Side-chain changes in a nanobody modelled against a DUF6455 family protein

The target was a DUF6455 family protein from Planktotalea arctica.

Target sequence: MTDRTSLKKHAALLDTMSSTRGIDLQSRALAGDVSIDEITDAVFACTNCAFPGACGKWLAAHKGGTSHSPSYCENTDLLARLSV

Starting nanobody (VHH), numbered sequentially along the chain: QVQLQESGGGLVQAGGSLRLSCTTSGLTSSINIMSWFRQAPGEEREFVGAIRVSEGITDYADSVKGRFTISRDNAKNTFYLQMNSLKTEDTAVYYCAANVNKHSSSRNDLDYWGQGTQVTVSS

A model of the two together, with the target as the first chain:
Amino acid sequence: MTDRTSLKKHAALLDTMSSTRGIDLQSRALAGDVSIDEITDAVFACTNCAFPGACGKWLAAHKGGTSHSPSYCENTDLLARLSV
Amino acid sequence: QVQLQESGGGLVQAGGSLRLSCTTSGLTSSINIMSWFRQAPGEEREFVGAIRVSEGITDYADSVKGRFTISRDNAKNTFYLQMNSLKTEDTAVYYCAANVNKHSSSRNDLDYWGQGTQVTVSS
């Protein structure tokens, strides 16, 4: 189920999703805008997601940036909060 | 309130193709995600793929990507798993499972399960 390789893969997807929306998660965490617990919960949500491959393809298609997440992304509310 | 029944399993030679059906009844409009799983004897159940019903978005496990395709009929009460280029390691009981929680994209949030259909791939 959840292992070290899966955690690394999905943390990378979350980081790429954030940066594609113009969010530097590390900088926002250092600023206190998002907690380590919130980031950890977001990574675990990604590890349970049924659509990680579709997510990767979506990100490749949106390398120029976007203001939206895919419809199935369970981290949409977190990313929307950090976009403002 | 959703009933699922798999069919279409059987014996097939390696390199062959097989199409599984998952027939749904009951409150079928409540289905958010339809997933396929498989389980070989002595193994843990393995995610095969899923379709998000509202958009038709699909995803697949790496072990089957490019060989298996999930689709839905025009009447929207049957889901299909098209299995091409079958290998002996694809031998398993295949299950369909449905998520009815519109707020979840989790592969682990499966509310209803079928009884399974056996697929055997011979060399």

All structures and binding outcomes here came from prediction rather than measurement.

In round 1, with leucine in place of the binder's Glu55 (CDR2) and tyrosine in place of Ser105 (CDR3), predicted affinity fell sharply relative to the starting design, which remained the baseline. Glu55 had hydrogen-bonded to target Ser71, and Ser105 to target Ala50, Tyr72 and Glu74. The variant could not be placed reliably, leaving its contacts unknown.

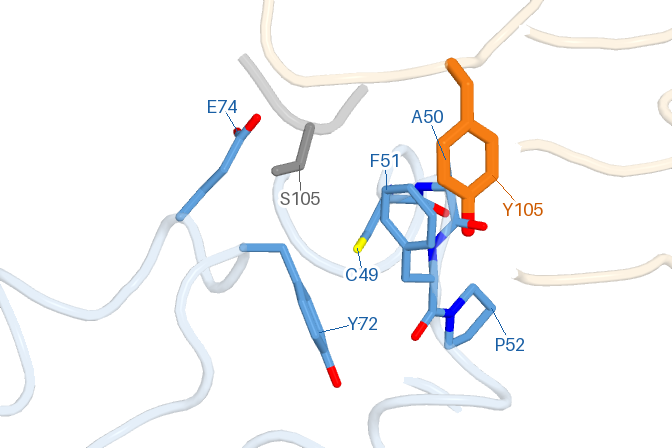
Tyrosine (orange) in place of Ser105 (gray), overlaid on the earlier pose near target Ala50, Tyr72 and Glu74 (blue). In every panel, a dashed line is a polar contact in that particular model; a bond that most other predictions lack is treated as absent in the text.

Round 2 put tyrosine in place of Ile33 (CDR1), leucine in place of Arg52 (CDR2) and tyrosine in place of Leu110 (CDR3), which, per the model, probably boosted affinity. Tyr33 packed against target Phe51 and Tyr72, whereas isoleucine had reached only Phe51. Leu52 gave up most of arginine's packing on those rings, and position 110 made no lasting contact before or after. Binder Ser105 traded packing on target Glu74 for a further hydrogen bond. Broader aromatic packing may explain the gain, although no change was isolated. All three entered the baseline.

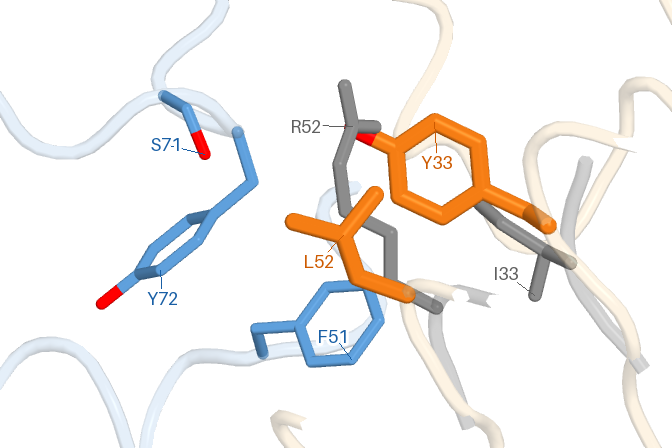
Tyrosine in place of Ile33 and leucine in place of Arg52, with target Phe51, Ser71 and Tyr72.

In round 3, with threonine in place of Ser106 and histidine in place of Asn108, both in CDR3, binding was expected to be comparable. Thr106, like serine, only grazed the target. His108 turned a marginal contact with target Asn48 into packing and a hydrogen bond, without evident benefit. Neither change was kept.

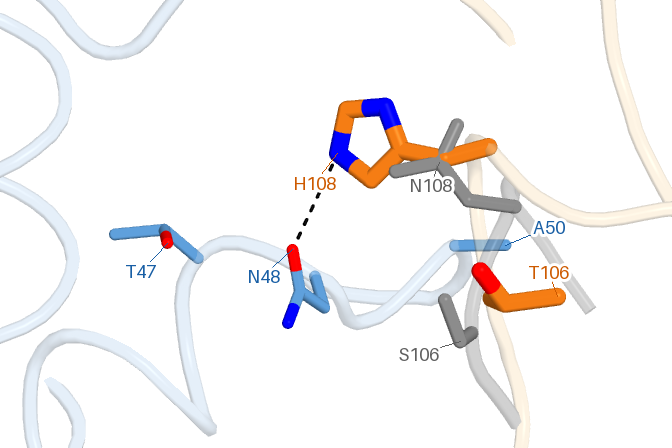
Threonine in place of Ser106 and histidine in place of Asn108, with target Asn48 and Ala50.

Following valine in place of Asp59 (CDR2) and glutamine in place of His103 (CDR3) in round 4, computed affinity decreased greatly, and both were discarded. Asp59 had packed against target Phe51 and Gly53 and hydrogen-bonded to the backbone of Gly53 and Ala54, while His103 only brushed target Glu74. No dependable pose emerged, but valine's side chain cannot form such bonds, making it the likelier cause.

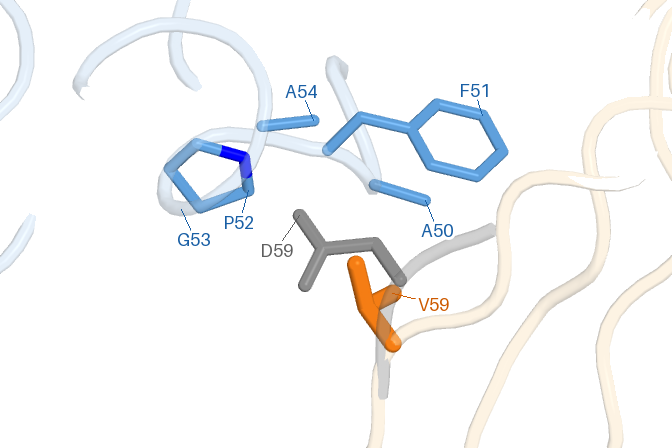
Valine in place of Asp59, with target Phe51, Gly53 and Ala54.

In round 5, the model indicated that arginine in place of binder Ala50 (CDR2) and asparagine in place of Ser105 probably lowered affinity severely. Both original residues were small and lay against target Phe51, so crowding was plausible, although the variant's position was too uncertain to show it. The baseline stood.

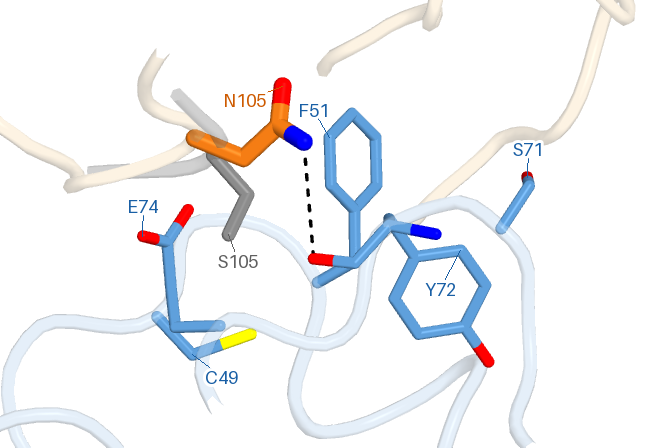
Asparagine in place of Ser105, with target Phe51, Tyr72 and Glu74.

With glycine in place of Ser105 as the sole change in round 6, binding was predicted to be better. Serine's packing on target Phe51 and Tyr72 and its bonds to Glu74 disappeared. Gly105 kept the backbone-to-backbone hydrogen bond with target Ala50 and formed another with Tyr72, while binder Ser104 took up packing and hydrogen bonding with target Glu74. Removing the side chain may have let CDR3 settle more closely against the target's loops. This became the baseline.

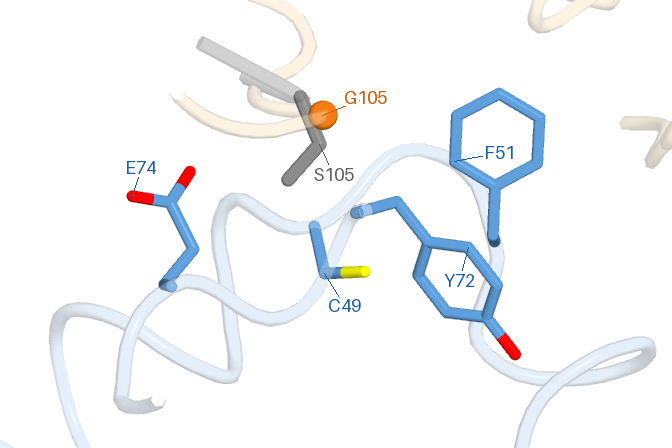
Glycine in place of Ser105, with target Phe51, Tyr72 and Glu74.

In round 7, following aspartate in place of Glu55 and lysine in place of Ser104 (CDR3), modelled affinity dropped steeply. Asp55 kept the charge but lost the bond to target Ser71, perhaps for lack of reach. Lys104 lay against target Cys73 and Glu74 without retaining serine's hydrogen bond or forming a salt bridge. Binder Tyr33 and Ile57 also lost their packing on target Tyr72 and Phe51, respectively. The pair was dropped.

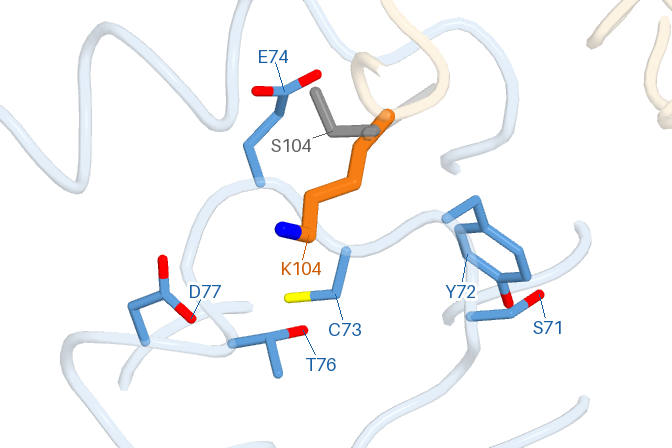
Lysine in place of Ser104, with target Cys73 and Glu74.

Arginine in place of His103, in round 8, probably left affinity about the same, according to the model. Histidine had skimmed target Ser71, and arginine skimmed Ser71 and Asp77 without forming a salt bridge. The position appeared peripheral, and histidine was retained.

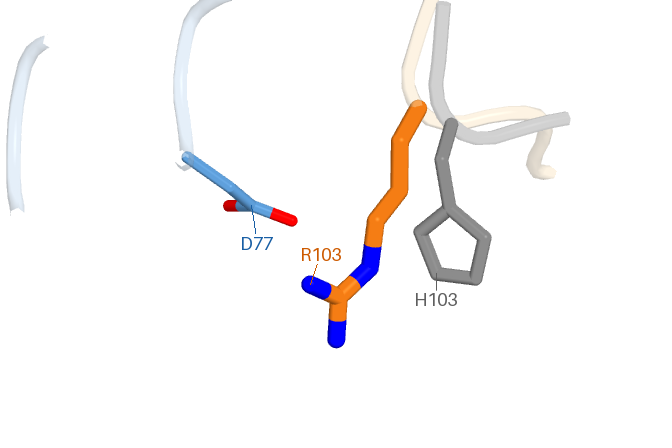
Arginine in place of His103, with target Asp77.

When round 9 put phenylalanine in place of Arg107 (CDR3), binding was expected to be poorer. Phe107 preserved the backbone bond with target Asn48 and the packing along Asn48, Cys49 and Ala50, but lost the hydrogen bond to the Cys49 backbone. This suggested that a side-chain donor mattered here, and arginine stayed.

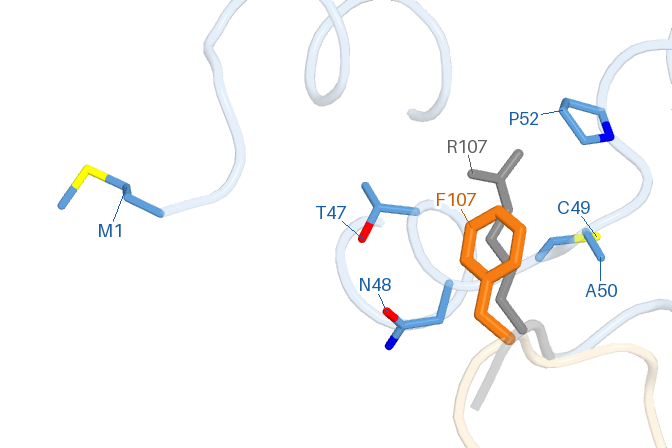
Phenylalanine in place of Arg107, with target Asn48, Cys49 and Ala50.

Round 10 altered CDR2 with phenylalanine in place of Ile51, lysine in place of Ile57 and methionine in place of Asp59, and predicted affinity fell far below the baseline's. Ile51 had hardly met the target, but Ile57 had rested on target Phe51 and Tyr72. A charge beside those rings, or loss of the Asp59 hydrogen bonds, could have been responsible. No reliable pose was obtained, and nothing was kept.

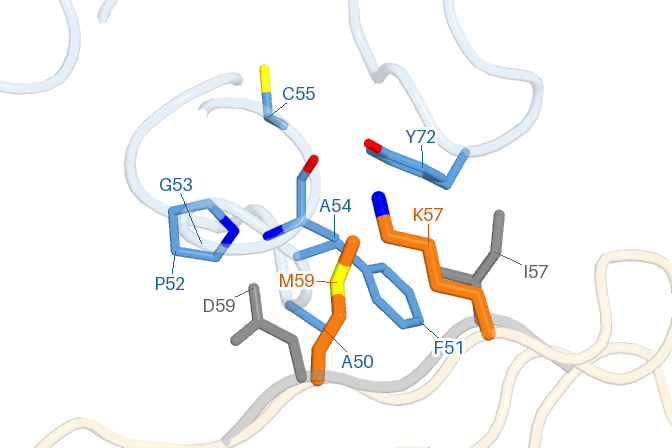
Methionine in place of Asp59 and lysine in place of Ile57, overlaid on the earlier pose near target Phe51, Gly53 and Tyr72.

In round 11, leucine in place of Ile51, arginine in place of Glu55 and glutamine in place of Gly105 probably weakened binding greatly, per the model, and were rejected. The variant had no well-defined placement. Glutamine may have obstructed the backbone pairing with target Ala50 and Tyr72, and arginine may have broken the link to target Ser71.

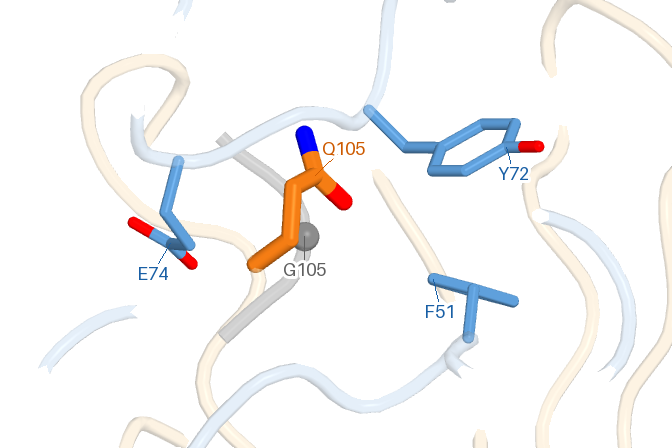
Glutamine in place of Gly105, with target Phe51, Tyr72 and Glu74.

With arginine in place of Ser106 and lysine in place of Arg107 in round 12, binding was predicted to improve. Arg106 formed a salt bridge with target Glu74, replacing serine's hydrogen bonds. Lys107 retained the packing and the backbone bond with target Asn48, while its side chain bonded to the backbone of target Thr47 instead of Cys49. Charge pairing plausibly helped, but the changes were not separated, and both joined the baseline.

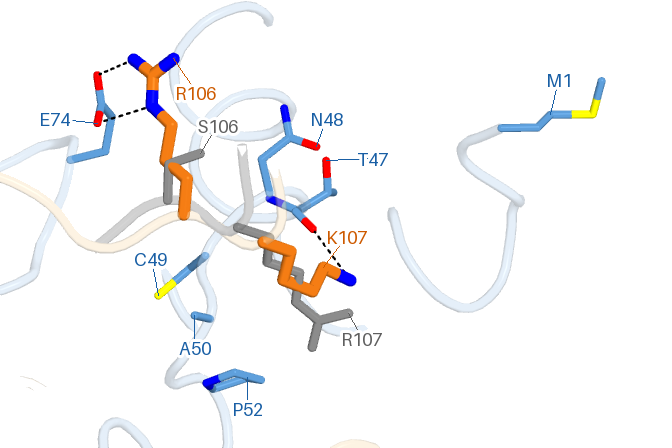
Arginine in place of Ser106 and lysine in place of Arg107, with target Thr47, Asn48 and Glu74.

Following arginine in place of Asp59 and aspartate in place of Gly105 in round 13, computed affinity decreased sharply, and the baseline was unchanged. The complex could not be modelled with confidence. Arginine could not have accepted aspartate's hydrogen bonds from target Gly53 and Ala54, and Asp105 would presumably have brought bulk and a like charge near target Glu74.

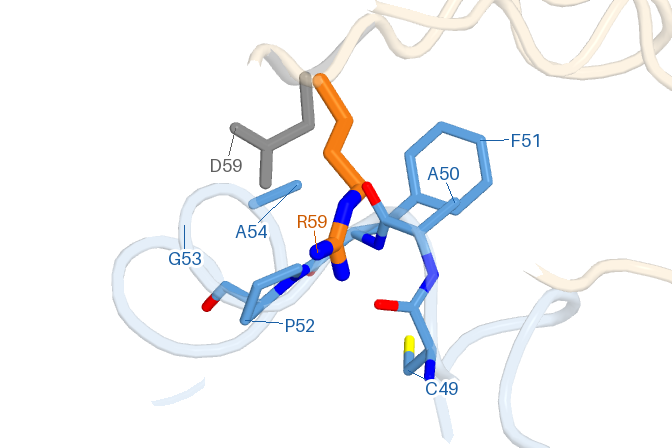
Arginine in place of Asp59, overlaid on the earlier pose near target Phe51, Gly53 and Ala54.

In round 14, the model suggested that tyrosine in place of both Ile51 and Arg106 lowered affinity. Binder position 51 remained barely in contact. Tyr106 exchanged the salt bridge for packing against target Ala45, Asn48 and Glu74, and Lys107 no longer lay against target Cys49. The added surface apparently did not compensate, and neither change was adopted.

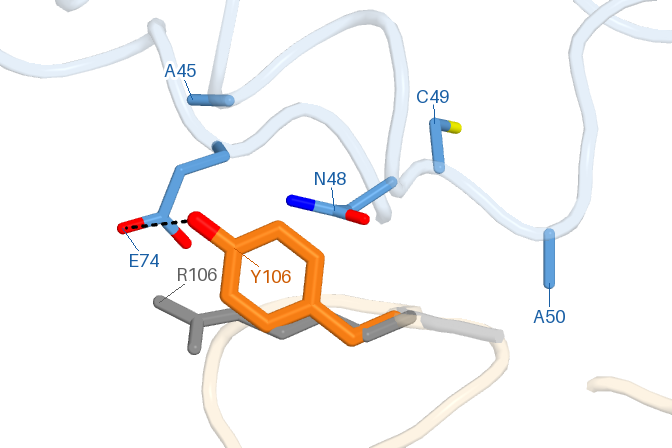
Tyrosine in place of Arg106, with target Ala45, Asn48 and Glu74.

When round 15 put glycine in place of Glu55, proline in place of Arg106 and arginine in place of Lys107, binding was expected to be much poorer. Gly55 lost the bond to target Ser71, Pro106 rested on target Asn48 with no salt bridge, and Arg107 kept only its backbone bond to that residue. Packing by binder Tyr33, Ile57 and Ser104 also diminished, suggesting a general loosening. The variant was set aside.

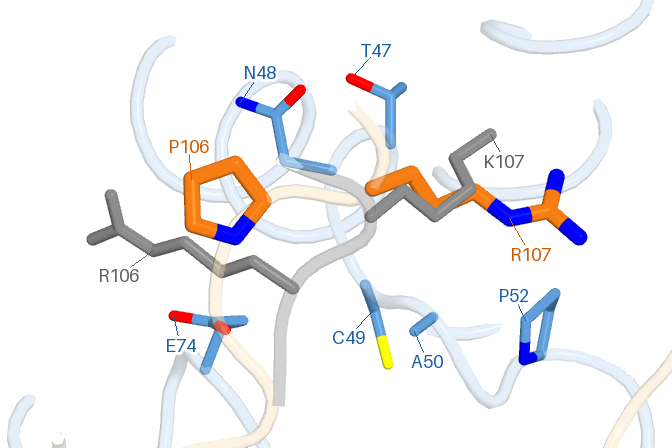
Proline in place of Arg106 and arginine in place of Lys107, with target Asn48 and Glu74.

In round 16, with threonine in place of Glu55, phenylalanine in place of Asp59 and glutamine in place of Lys107, predicted affinity dropped steeply. The replaced side chains had bonded to target Ser71 and the backbone of Gly53, Ala54 and Thr47. Without a trustworthy pose the loss could not be apportioned, and the baseline stood.

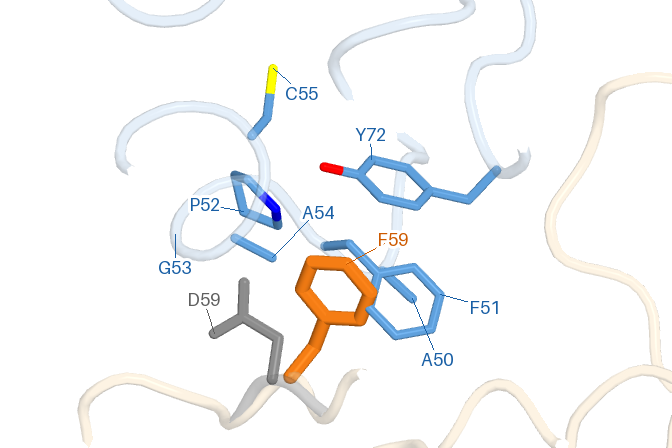
Phenylalanine in place of Asp59, overlaid on the earlier pose near target Phe51, Gly53 and Ala54.

Proline in place of Leu52 and asparagine in place of Asp59, in round 17, probably reduced affinity greatly, per the model, and were not retained. The binding geometry was unresolved. Leu52 had only brushed the target, but proline may have distorted CDR2, while asparagine removed the charge facing target Gly53 and Ala54.

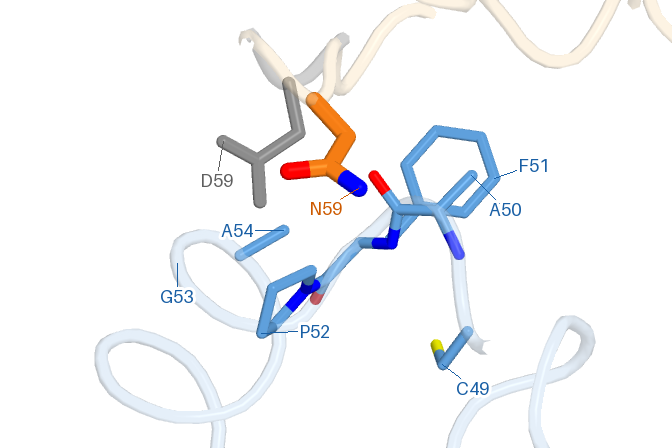
Asparagine in place of Asp59, overlaid on the earlier pose near target Gly53 and Ala54.

With tyrosine in place of Gly105 and glycine in place of Asn108 in round 18, binding was predicted to be far poorer. Tyr105 packed against target Phe51, Ser71 and Tyr72 and bonded through its backbone to Ala50 and Glu74, but no longer to Tyr72. Gly108 lost only a marginal contact. Binder Tyr33, Phe47 and Ile57 each lost packing, as though the new ring had wedged the surfaces apart. Both changes were discarded.

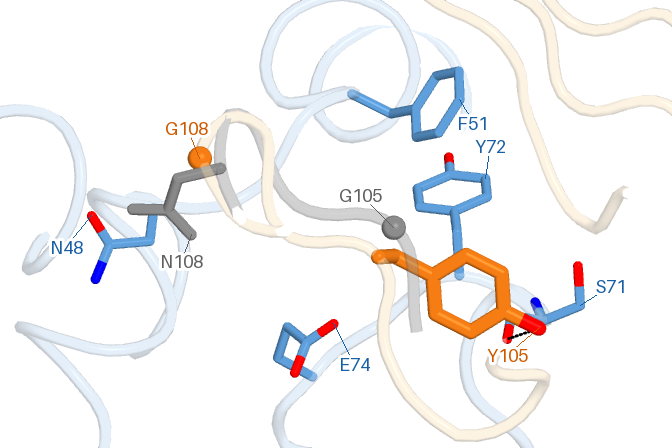
Tyrosine in place of Gly105 and glycine in place of Asn108, with target Asn48, Phe51 and Tyr72.

Following leucine in place of Ile51 and asparagine in place of Asp59 in round 19, modelled affinity decreased greatly, and neither was kept. Leu51, like isoleucine, scarcely touched the target. Asn59 packed and bonded at target Ala50 instead of holding Gly53 and Ala54, and binder Phe47 lost its packing on target Ala50. Gly53 and Ala54 lay near the start of a helix, where exposed backbone NH groups commonly favor a carboxylate, which may explain why even a similarly shaped amide fared poorly.

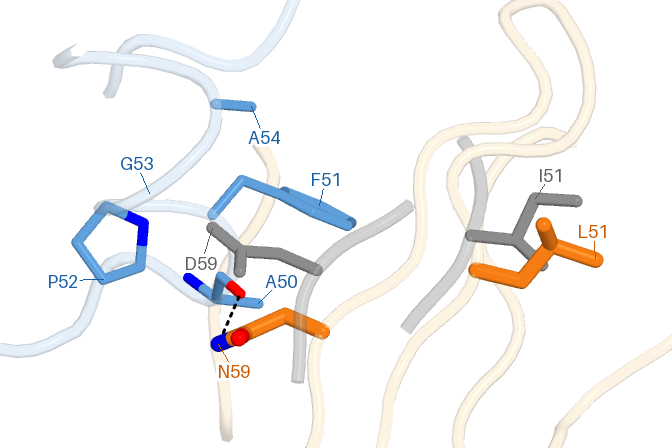
Asparagine in place of Asp59 and leucine in place of Ile51, with target Ala50, Gly53 and Ala54.

The best design was that of round 12, combining Tyr33, Leu52, Gly105, Arg106, Lys107 and Tyr110. It was predicted to bind far better than the starting nanobody, with moderate confidence in the modelled interface.

Final sequence: QVQLQESGGGLVQAGGSLRLSCTTSGLTSSINYMSWFRQAPGEEREFVGAILVSEGITDYADSVKGRFTISRDNAKNTFYLQMNSLKTEDTAVYYCAANVNKHSGRKNDYDYWGQGTQVTVSS

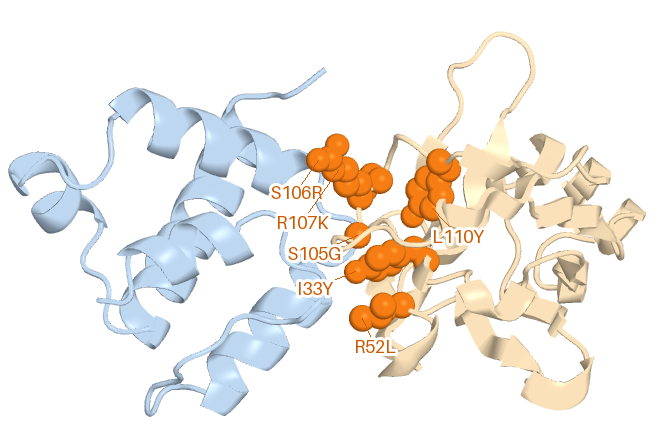
The final complex, with the target pale blue, the binder pale orange and side chains differing from the start as orange spheres.

Overall, the predictions favored a binder that covered target Phe51 and Tyr72 with aromatic or nonpolar side chains, here binder Tyr33, Ala50 and Ile57, with framework Phe47 against target Ala50. They favored Asp59 facing the backbone of target Gly53 and Ala54, and Glu55 reaching target Ser71. In CDR3 they favored Gly105 for close backbone pairing, Ser104 and a positive Arg106 beside target Glu74, and a long hydrogen-bond donor at 107 along target residues 47 to 50. The changes tried at binder positions 51, 103 and 108 showed no benefit. The predictions argued against aromatic residues at 106 or 107, and most strongly against anything larger than serine at 105 or any replacement of Glu55 or Asp59, although of these unfavorable changes only phenylalanine at 107 was tested alone.